Q: The target is a thioesterase domain-containing protein from Bacillota.

Target sequence: MDAHWLEYIRRKFTDTPFFRFLGTTVVDLTVGGAVLSLPVTGDLLNTYGTCHGGVLAALADMSMGIALRTLKVRVVTVELAVNYLQPVFPGTTLAASGRAVYQGHRLIMAETEIKCAGDLVAKGKGTFIVTGPDSEEPDRGPGAPGEHDAEQNSSSTRNPGA

Starting binder: DEPTEEEIRDALREALSDFDGLDPDGAVPSILYLSKERGGDIEAAVKRAFGNDYPRIFRRYRRALRRIRR

Structure prediction before any mutation:
């Protein structure tokens, strides 16, 4: 039951272009939680040679957003806040642990901790609005661009008997 | 006499300030986002955002708003 949904979420996000672009992987999923991994390559650096703050922010947002998708809801980010605590160097791997911390009706808050070799390097929190229930049907964002996409990279949305 | 957007934001921030697990920096814009779906109705937005916590949050909001507009 929950295991099936979590496996679906894992496969869904493994296949997204942004995940592939950053090199992000899903390490673990629980109901209301997600652990993501991201190797810090040379393409992800700022001009000082450390991991770009925008990459850490993206990882924070993804870890929290995916954690919320395990709750069978579709969400959009309204607010993302990140505290950068230590520089992150190339050749290391980031682990982000996102979790829901408040679940109202349409408003959900989440937190994330990003670690490198066990050391906390960033913390994030975010506020999300539920745009609808989620299912194995193709994603339909809140009137967002890309709604015209004929398929969502998932074959699970096709009815074989149709 | 309608409260200004700034008065509404300040009252919402106060209403949420001591509520465990809620961050007004995210919750206030979220409530305002939801209110636009119903013509700016703050009560409906708070109810839709929070569900079961709505009566306590909205009561605090009204109290704060009265104090701010005094």
């Amino acid at each position: 039951m929950d295991a099936h949904w979590l496996e679906y979420i894992r496969r869904k996000f493994t296949d997204t272009p942004f995940f592939r672009f950053l090199g992000t992987t899903v390490v673990d999923l629980t109901v209301g939680g997600a652990v993501l991994s991201l190797p810090v390559t040379g393409d992800l650096l700022n001009t000082y040679g450390t991991c770009h703050g925008g990459v850490l922010a993206a990882l924070a947002d993804m870890s929290m957003g995916i954690a919320l998708r395990t709750l069978k809801v579709r969400v959009v980010t309204v607010e993302l806040a990140v505290n950068y605590l230590q520089p992150v160097f190339p050749g290391t791997t980031l682990a982000a642990s996102g979790r829901a911390v408040y679940q109202g009706h349409r408003l959900i808050m989440a937190e994330t901790e990003i670690k490198c070799a066990g050391d906390l390097v960033a913390k994030g929190k975010g506020t999300f609005i539920v745009t609808g229930p989620d299912s194995e049907e193709p994603d339909r964002g809140p009137g967002a661009p890309g709604e015209h996409d004929a398929e969502q990279n998932s074959s699970s949305t096709r009815n074989p008997g149709a | 006499d309608e409260p200004t957007e700034e008065e509404i934001r300040d009252a919402l921030r106060e209403a949420l300030s001591d509520f465990d697990g809620l961050d007004p920096d995210g919750a206030v814009p979220s409530i305002l986002y939801l209110s636009k779906e119903r013509g700016g109705d703050i009560e409906a937005a708070v109810k839709r955002a929070f569900g079961n916590d709505y009566p306590r949050i909205f009561r605090r909001y009204r109290r704060a708003l009265r104090r701010i507009r005094r």

A: All structures and outcomes here are computed rather than measured, with each effect judged by comparing predicted interfaces.

Q: Round 1 makes D23->I and G26->Y in the binder. Loop residue D23 forms a salt bridge with target K125, rests against M109 and lies near the like-charged E79. G26, in helix 2, only grazes target V78, E79, M109 and T127. What happens?

A: The modelled interface deteriorates sharply, and the binder can no longer be placed reliably. Isoleucine cannot keep the salt bridge, and tyrosine may not fit where glycine sat, but their effects cannot be separated.

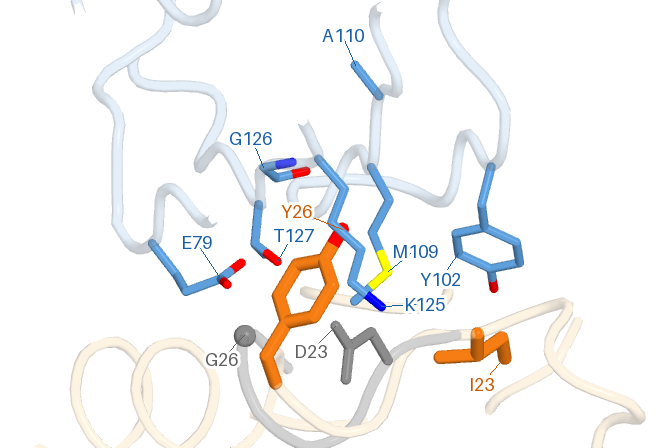
D23->I and G26->Y overlaid on the parent pose near target E79, M109 and K125, with old side chains gray, new ones orange and target residues blue. Each close-up shows one of several predicted models, with close polar atoms joined by dashes; only those that persist from model to model count as bonds in the text.

Q: Round 2 tries F19->E, at a binder loop residue with no consistent target contact.

A: It is predicted to bind much worse, with no dependable pose. Lost contacts don't explain this; perhaps the loop needs phenylalanine to hold its shape.

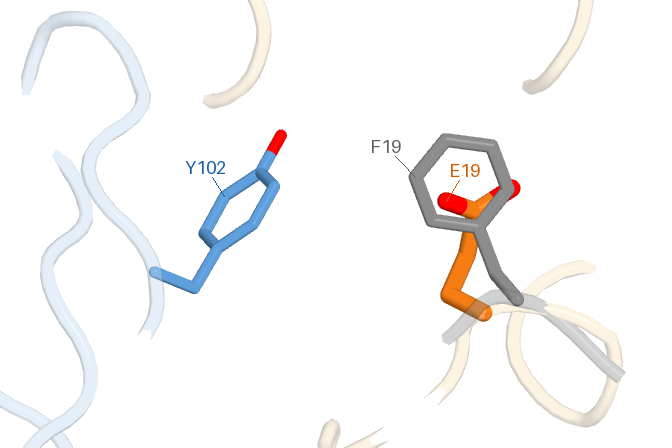
F19->E overlaid on the parent pose, beside target Y102.

Q: Round 3 combines D23->N, at the partner of target K125, with A27->F. In helix 2, A27 just brushes target L107, M109 and T127.

A: The modelled interface deteriorates badly and the placement becomes uncertain. Asparagine removes the charge, while phenylalanine may crowd the helix against the target. Either could be responsible. The starting binder remains the parent sequence.

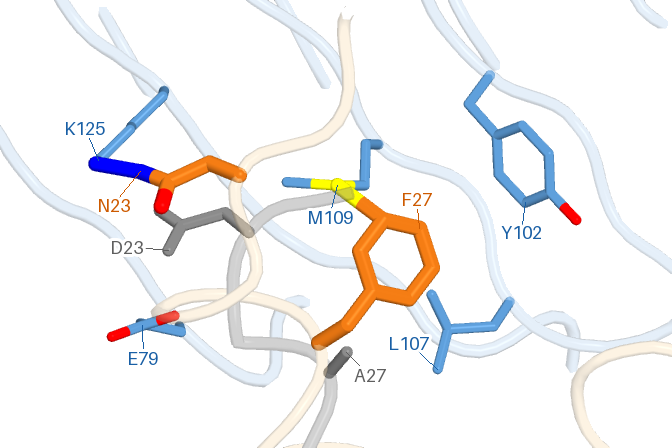
D23->N and A27->F, with target E79, L107, M109 and K125.

Q: What about Y33->L in round 4? This helix 2 tyrosine leans on target I129.

A: The modelled interface improves, and this becomes the parent sequence. L33 meets both V78 and I129, while binder D53 settles against target Y102. A branched aliphatic side chain probably suits this hydrophobic patch on the target's strands better than a ring with a polar tip.

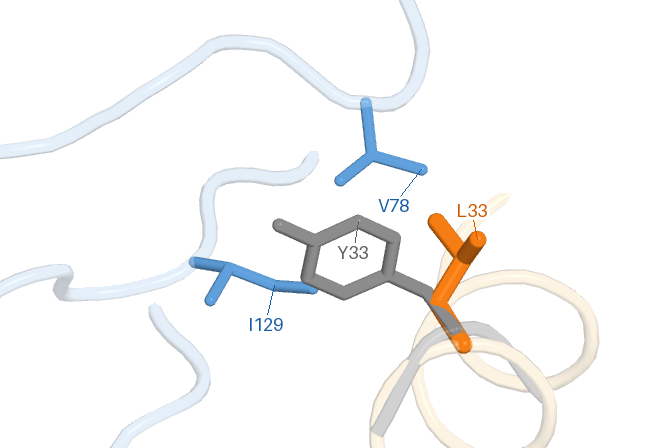
Y33->L, with target V78 and I129.

Q: Round 5 is D53->R, in helix 4. The aspartate lies against target Y102 and hydrogen-bonds to it.

A: Predicted binding is far worse, and no trustworthy pose emerges. Arginine is longer and oppositely charged, and probably cannot replace a short acceptor for the tyrosine's hydroxyl.

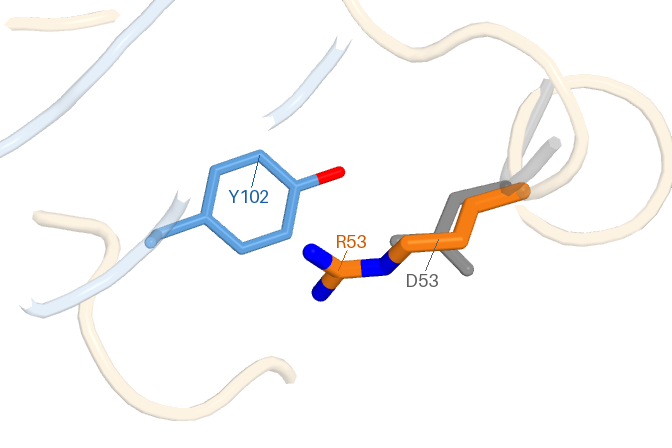
D53->R overlaid on the parent pose, beside target Y102.

Q: Round 6 makes R56->K, at a helix 4 position without lasting target contact.

A: The modelled interface is essentially unchanged. Lysine keeps the charge and likewise stays clear of the target. The substitution is not kept.

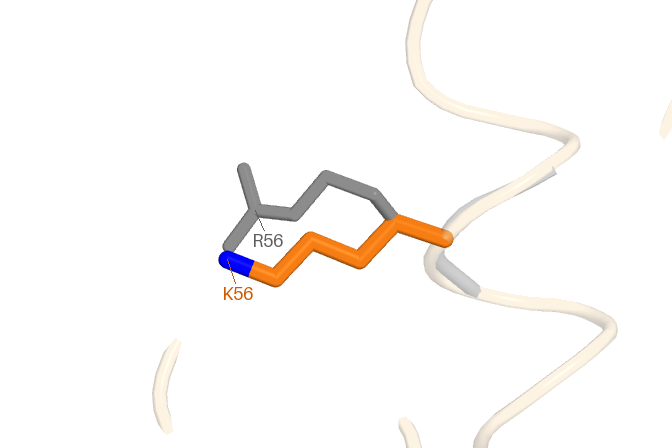
R56->K with the old binder overlaid on the new pose, and no target residue near enough to draw.

Q: Round 7 pairs F19->E with I68->V in helix 4. Neither original residue touches the target consistently.

A: Much worse binding is predicted, without a reliable placement. F19->E did this alone, so the result says little about valine except that it offers no rescue.

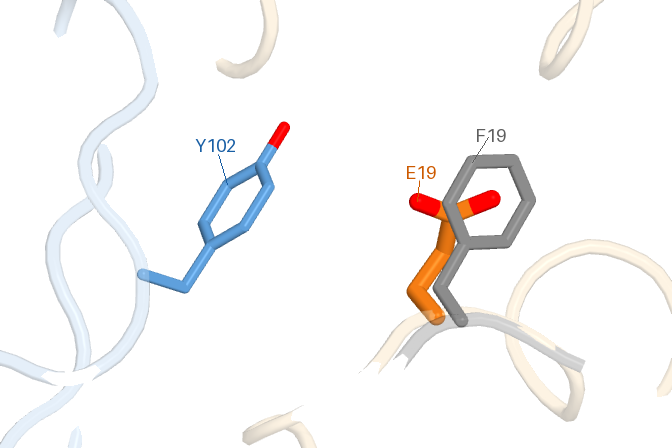
F19->E overlaid on the parent pose, next to target Y102.

Q: Round 8 brings R48->A and P55->R. In helix 3, R48 hydrogen-bonds backbone to backbone with target R106, putting like charges close together. P55, in helix 4, has no regular target contact.

A: Predicted binding stays about level, so the parent sequence stands. A48 keeps the backbone bond without the charge, and R55 does not engage the target. Binder P29 reaches target V78, but binder R38 now lies near R106 and D53 loses its hold on Y102. Gains and losses may cancel.

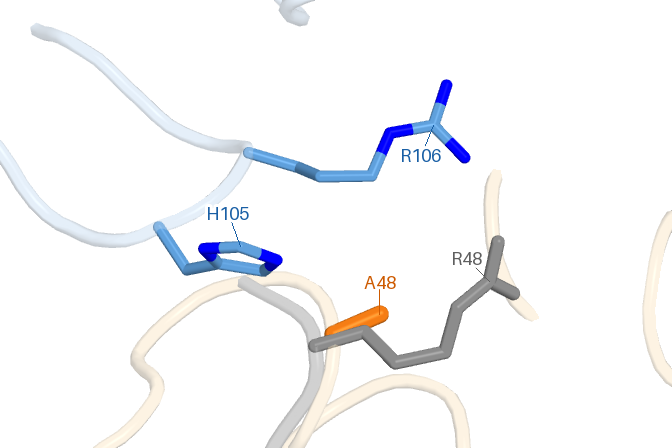
R48->A, with target H105 and R106.

Q: Round 9 tests R62->Q, at another helix 4 position that doesn't engage the target.

A: There is no real change in the modelled interface, and it is not adopted. Glutamine also stays off the target. Binder D23 and D53 sit less snugly against target K125 and Y102, apparently at little cost.

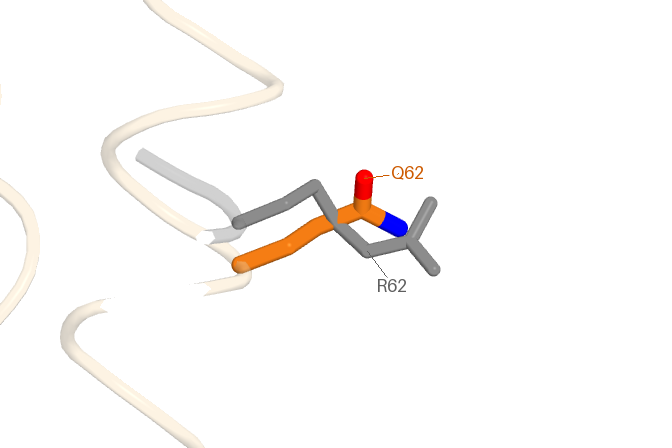
R62->Q, with no target residue near enough to draw.

Q: Round 10 joins S30->A with R48->A. S30, in helix 2, touches target I129, and R48 has its backbone bond to the like-charged R106.

A: This pair is predicted to bind better, and both enter the parent sequence. A30 nestles against target V78, L107 and I129, and A48 keeps the backbone bond, though binder R38 comes near R106. Removing a hydroxyl from a hydrophobic patch and a positive charge from beside R106 could both help; neither is tested alone.

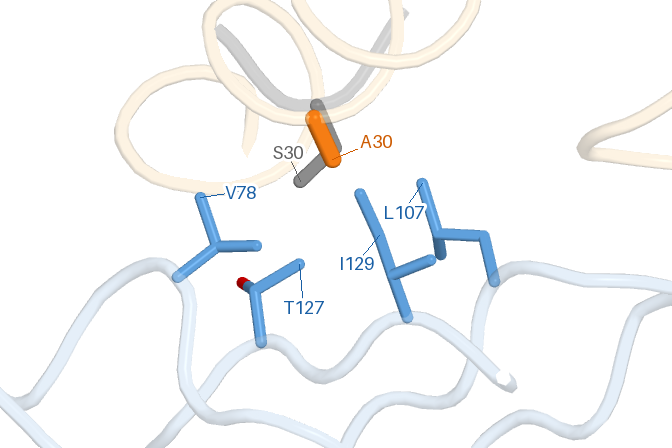
S30->A, with target V78, L107, T127 and I129.

Q: Round 11 is L34->Y. This helix 2 leucine lies against target R106 and I129.

A: The modelled interface deteriorates greatly. Y34 keeps those contacts and even hydrogen-bonds to the backbone of R106, but binder E37 loses its salt bridge to R106 and A30 leaves L107. The larger ring probably disturbs its neighbours more than the new bond can repay.

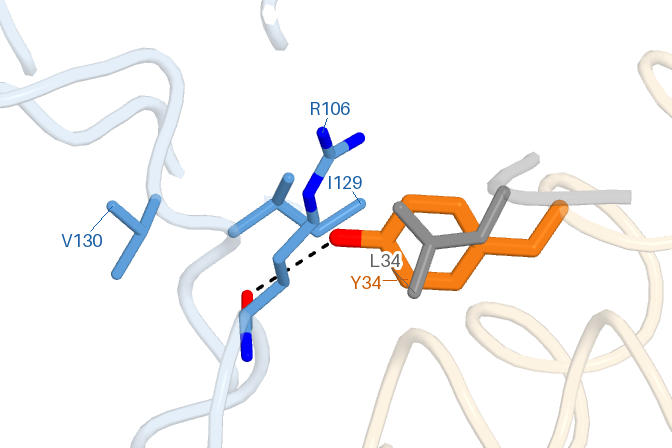
L34->Y, with target R106, I129 and V130.

Q: Round 12 makes L22->A and R38->F. Loop residue L22 rests on target Y102 and M109, while R38, in helix 2, sits near the positive R106.

A: The modelled interface improves, and both are carried into the parent sequence. A22 retains only M109, and F38 has no persistent target contact. Binder D23 is no longer close to target E79, and A30 slips off L107. Reduced charge repulsion is a plausible reason, though neither substitution can be credited separately.

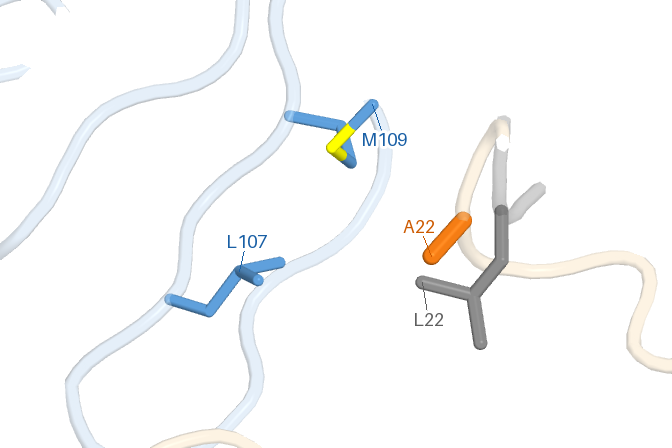
L22->A with the old binder overlaid on the new pose, near target L107 and M109.

Q: Round 13 tries D53->W, replacing the aspartate that hydrogen-bonds to target Y102.

A: It is predicted to bind worse. Tryptophan finds no stable contact, binder A22 loses target M109, and binder F50 loses L107. As with arginine, a large side chain seems a poor replacement for the short polar one.

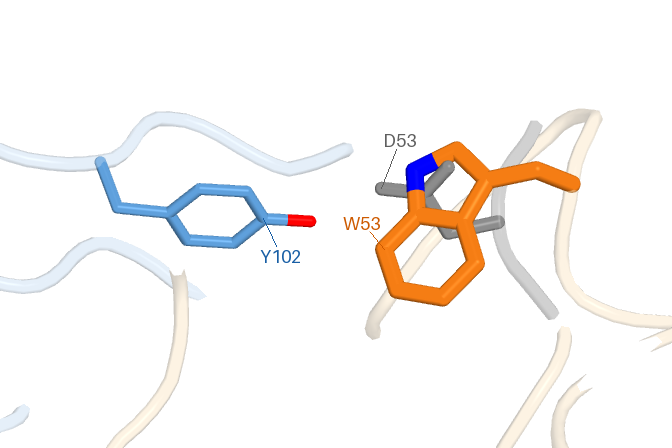
D53->W, with target Y102.

Q: Round 14 has F19->L and A30->V. In the current parent sequence, F19 lies against target Y102, and A30 against V78 and I129.

A: The modelled interface deteriorates markedly. L19 only skims Y102. V30 adds L107 and T127 to its contacts, and binder D23 moves against M109 and back near E79. Losing the aromatic ring may hurt, or valine may wedge the helix outward; the pair leaves that open.

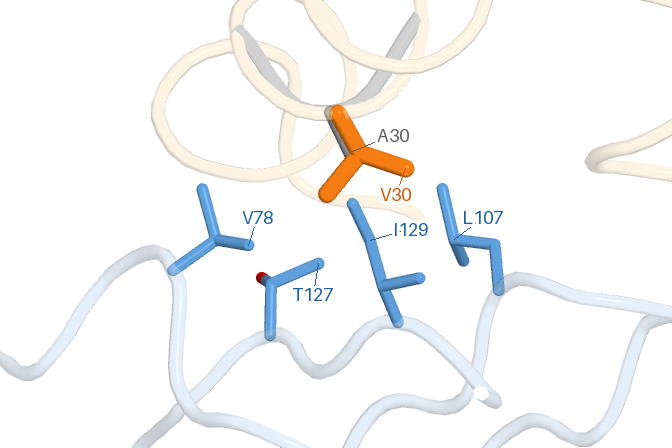
A30->V with the old binder overlaid on the new pose, near target V78, L107, T127 and I129.

Q: Round 15 makes G21->V and A27->S. Loop residue G21 grazes target Y102 and M109, and A27 lightly touches L107 and T127.

A: Predicted binding is worse. V21 now presses on Y102, S27 remains marginal, and binder D23 takes over the M109 contact from A22. Valine may restrict the loop, or serine may be too polar for this surface.

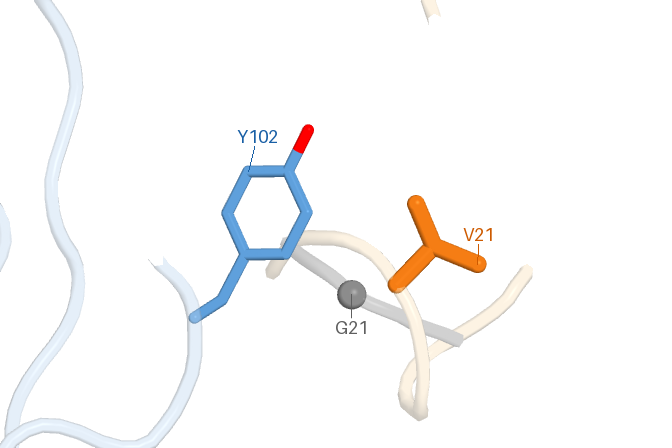
G21->V, with target Y102.

Q: Round 16 is A48->W. The alanine makes backbone hydrogen bonds with target H105 and R106.

A: The variant is predicted to bind far worse. Both bonds survive and tryptophan adds contact with R106, so the contacts don't explain the drop. A bulky hydrophobic group may sit badly beside this polar target loop.

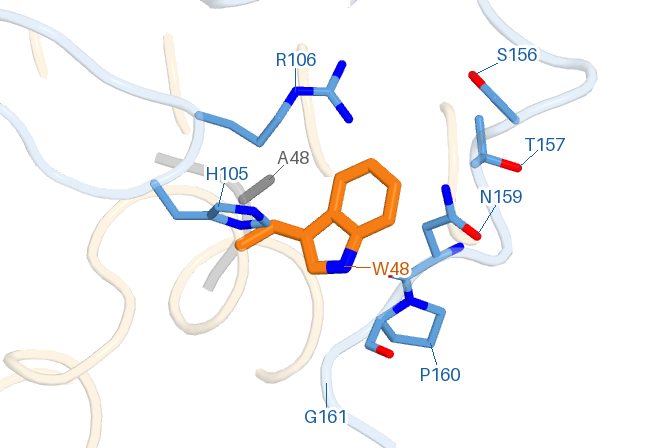
A48->W, with target H105, R106 and the S156, T157 and N159 stretch.

Q: Round 17 combines D25->N with A48->L. D25, in helix 2, is just within reach of target E79 and K125, and A48 bonds to H105 and R106.

A: The modelled interface deteriorates steeply. N25 brushes only E79. L48 leans on R106 and keeps that backbone bond, but loses the one to H105. This fits the tryptophan result, although losing D25's charge may also contribute.

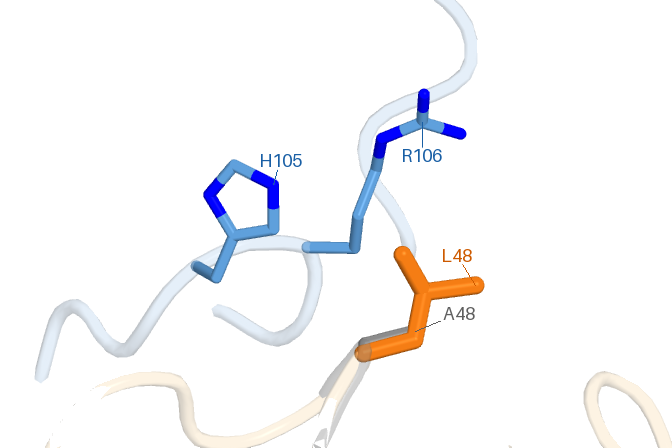
A48->L, with target H105 and R106.

Q: Round 18 tests A30->D, where alanine sits against target V78 and I129.

A: Binding is predicted to be much worse, and the binder has no convincing position. Burying a carboxylate against hydrophobic side chains is probably too costly. The parent sequence stays.

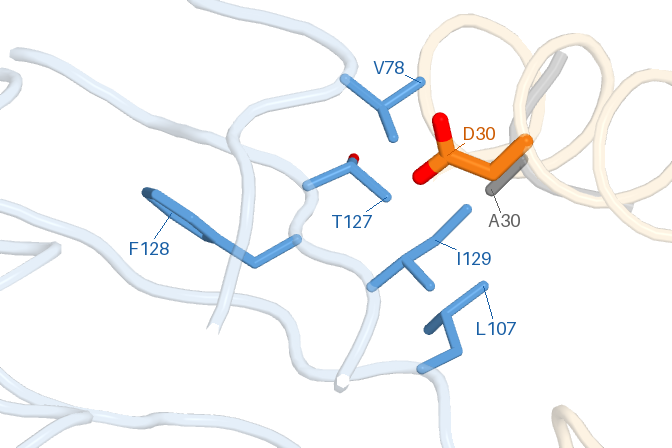
A30->D overlaid on the parent pose, near target V78, L107, T127 and I129.

Q: Which design comes out best overall?

A: The one from round 12, carrying L22->A, S30->A, Y33->L, R38->F and R48->A. It is predicted to bind far better than the starting binder, with a confidently modelled interface.

Final binder: DEPTEEEIRDALREALSDFDGADPDGAVPAILLLSKEFGGDIEAAVKAAFGNDYPRIFRRYRRALRRIRR

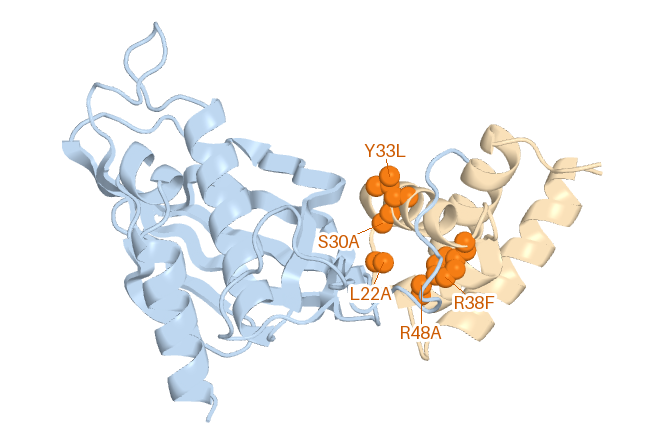
The whole final complex, with the target pale blue, the binder pale orange and side chains that differ from the start as orange spheres.

Q: What does this target want from a binder?

A: The predictions favor compact, nonpolar side chains over target V78 and I129: alanine at binder position 30 and leucines at 33 and 34. Binder F19 and F50 supply aromatic rings against target Y102, F50 also covers L107, and A22 meets M109.

Around that centre, the favored designs keep acidic residues: binder D23 for target K125, E37 for R106, and D53 as a hydrogen-bond partner for Y102. Binder A48 and A49 hold the target's H105 to L107 stretch through backbone hydrogen bonds. Removing positive charge near R106, at binder positions 38 and 48, accompanies improvement, though only in paired substitutions.

The predictions argue against a negative charge at binder positions 19 or 30, tyrosine at 34, large replacements at 53 and bulky hydrophobic residues at 48. Paired substitutions also suggest caution about enlarging G21, G26 or A27, or removing D23's charge. Extra contact alone is a poor guide: the modelled interface does best with a close hydrophobic fit that leaves the surrounding polar bonds intact.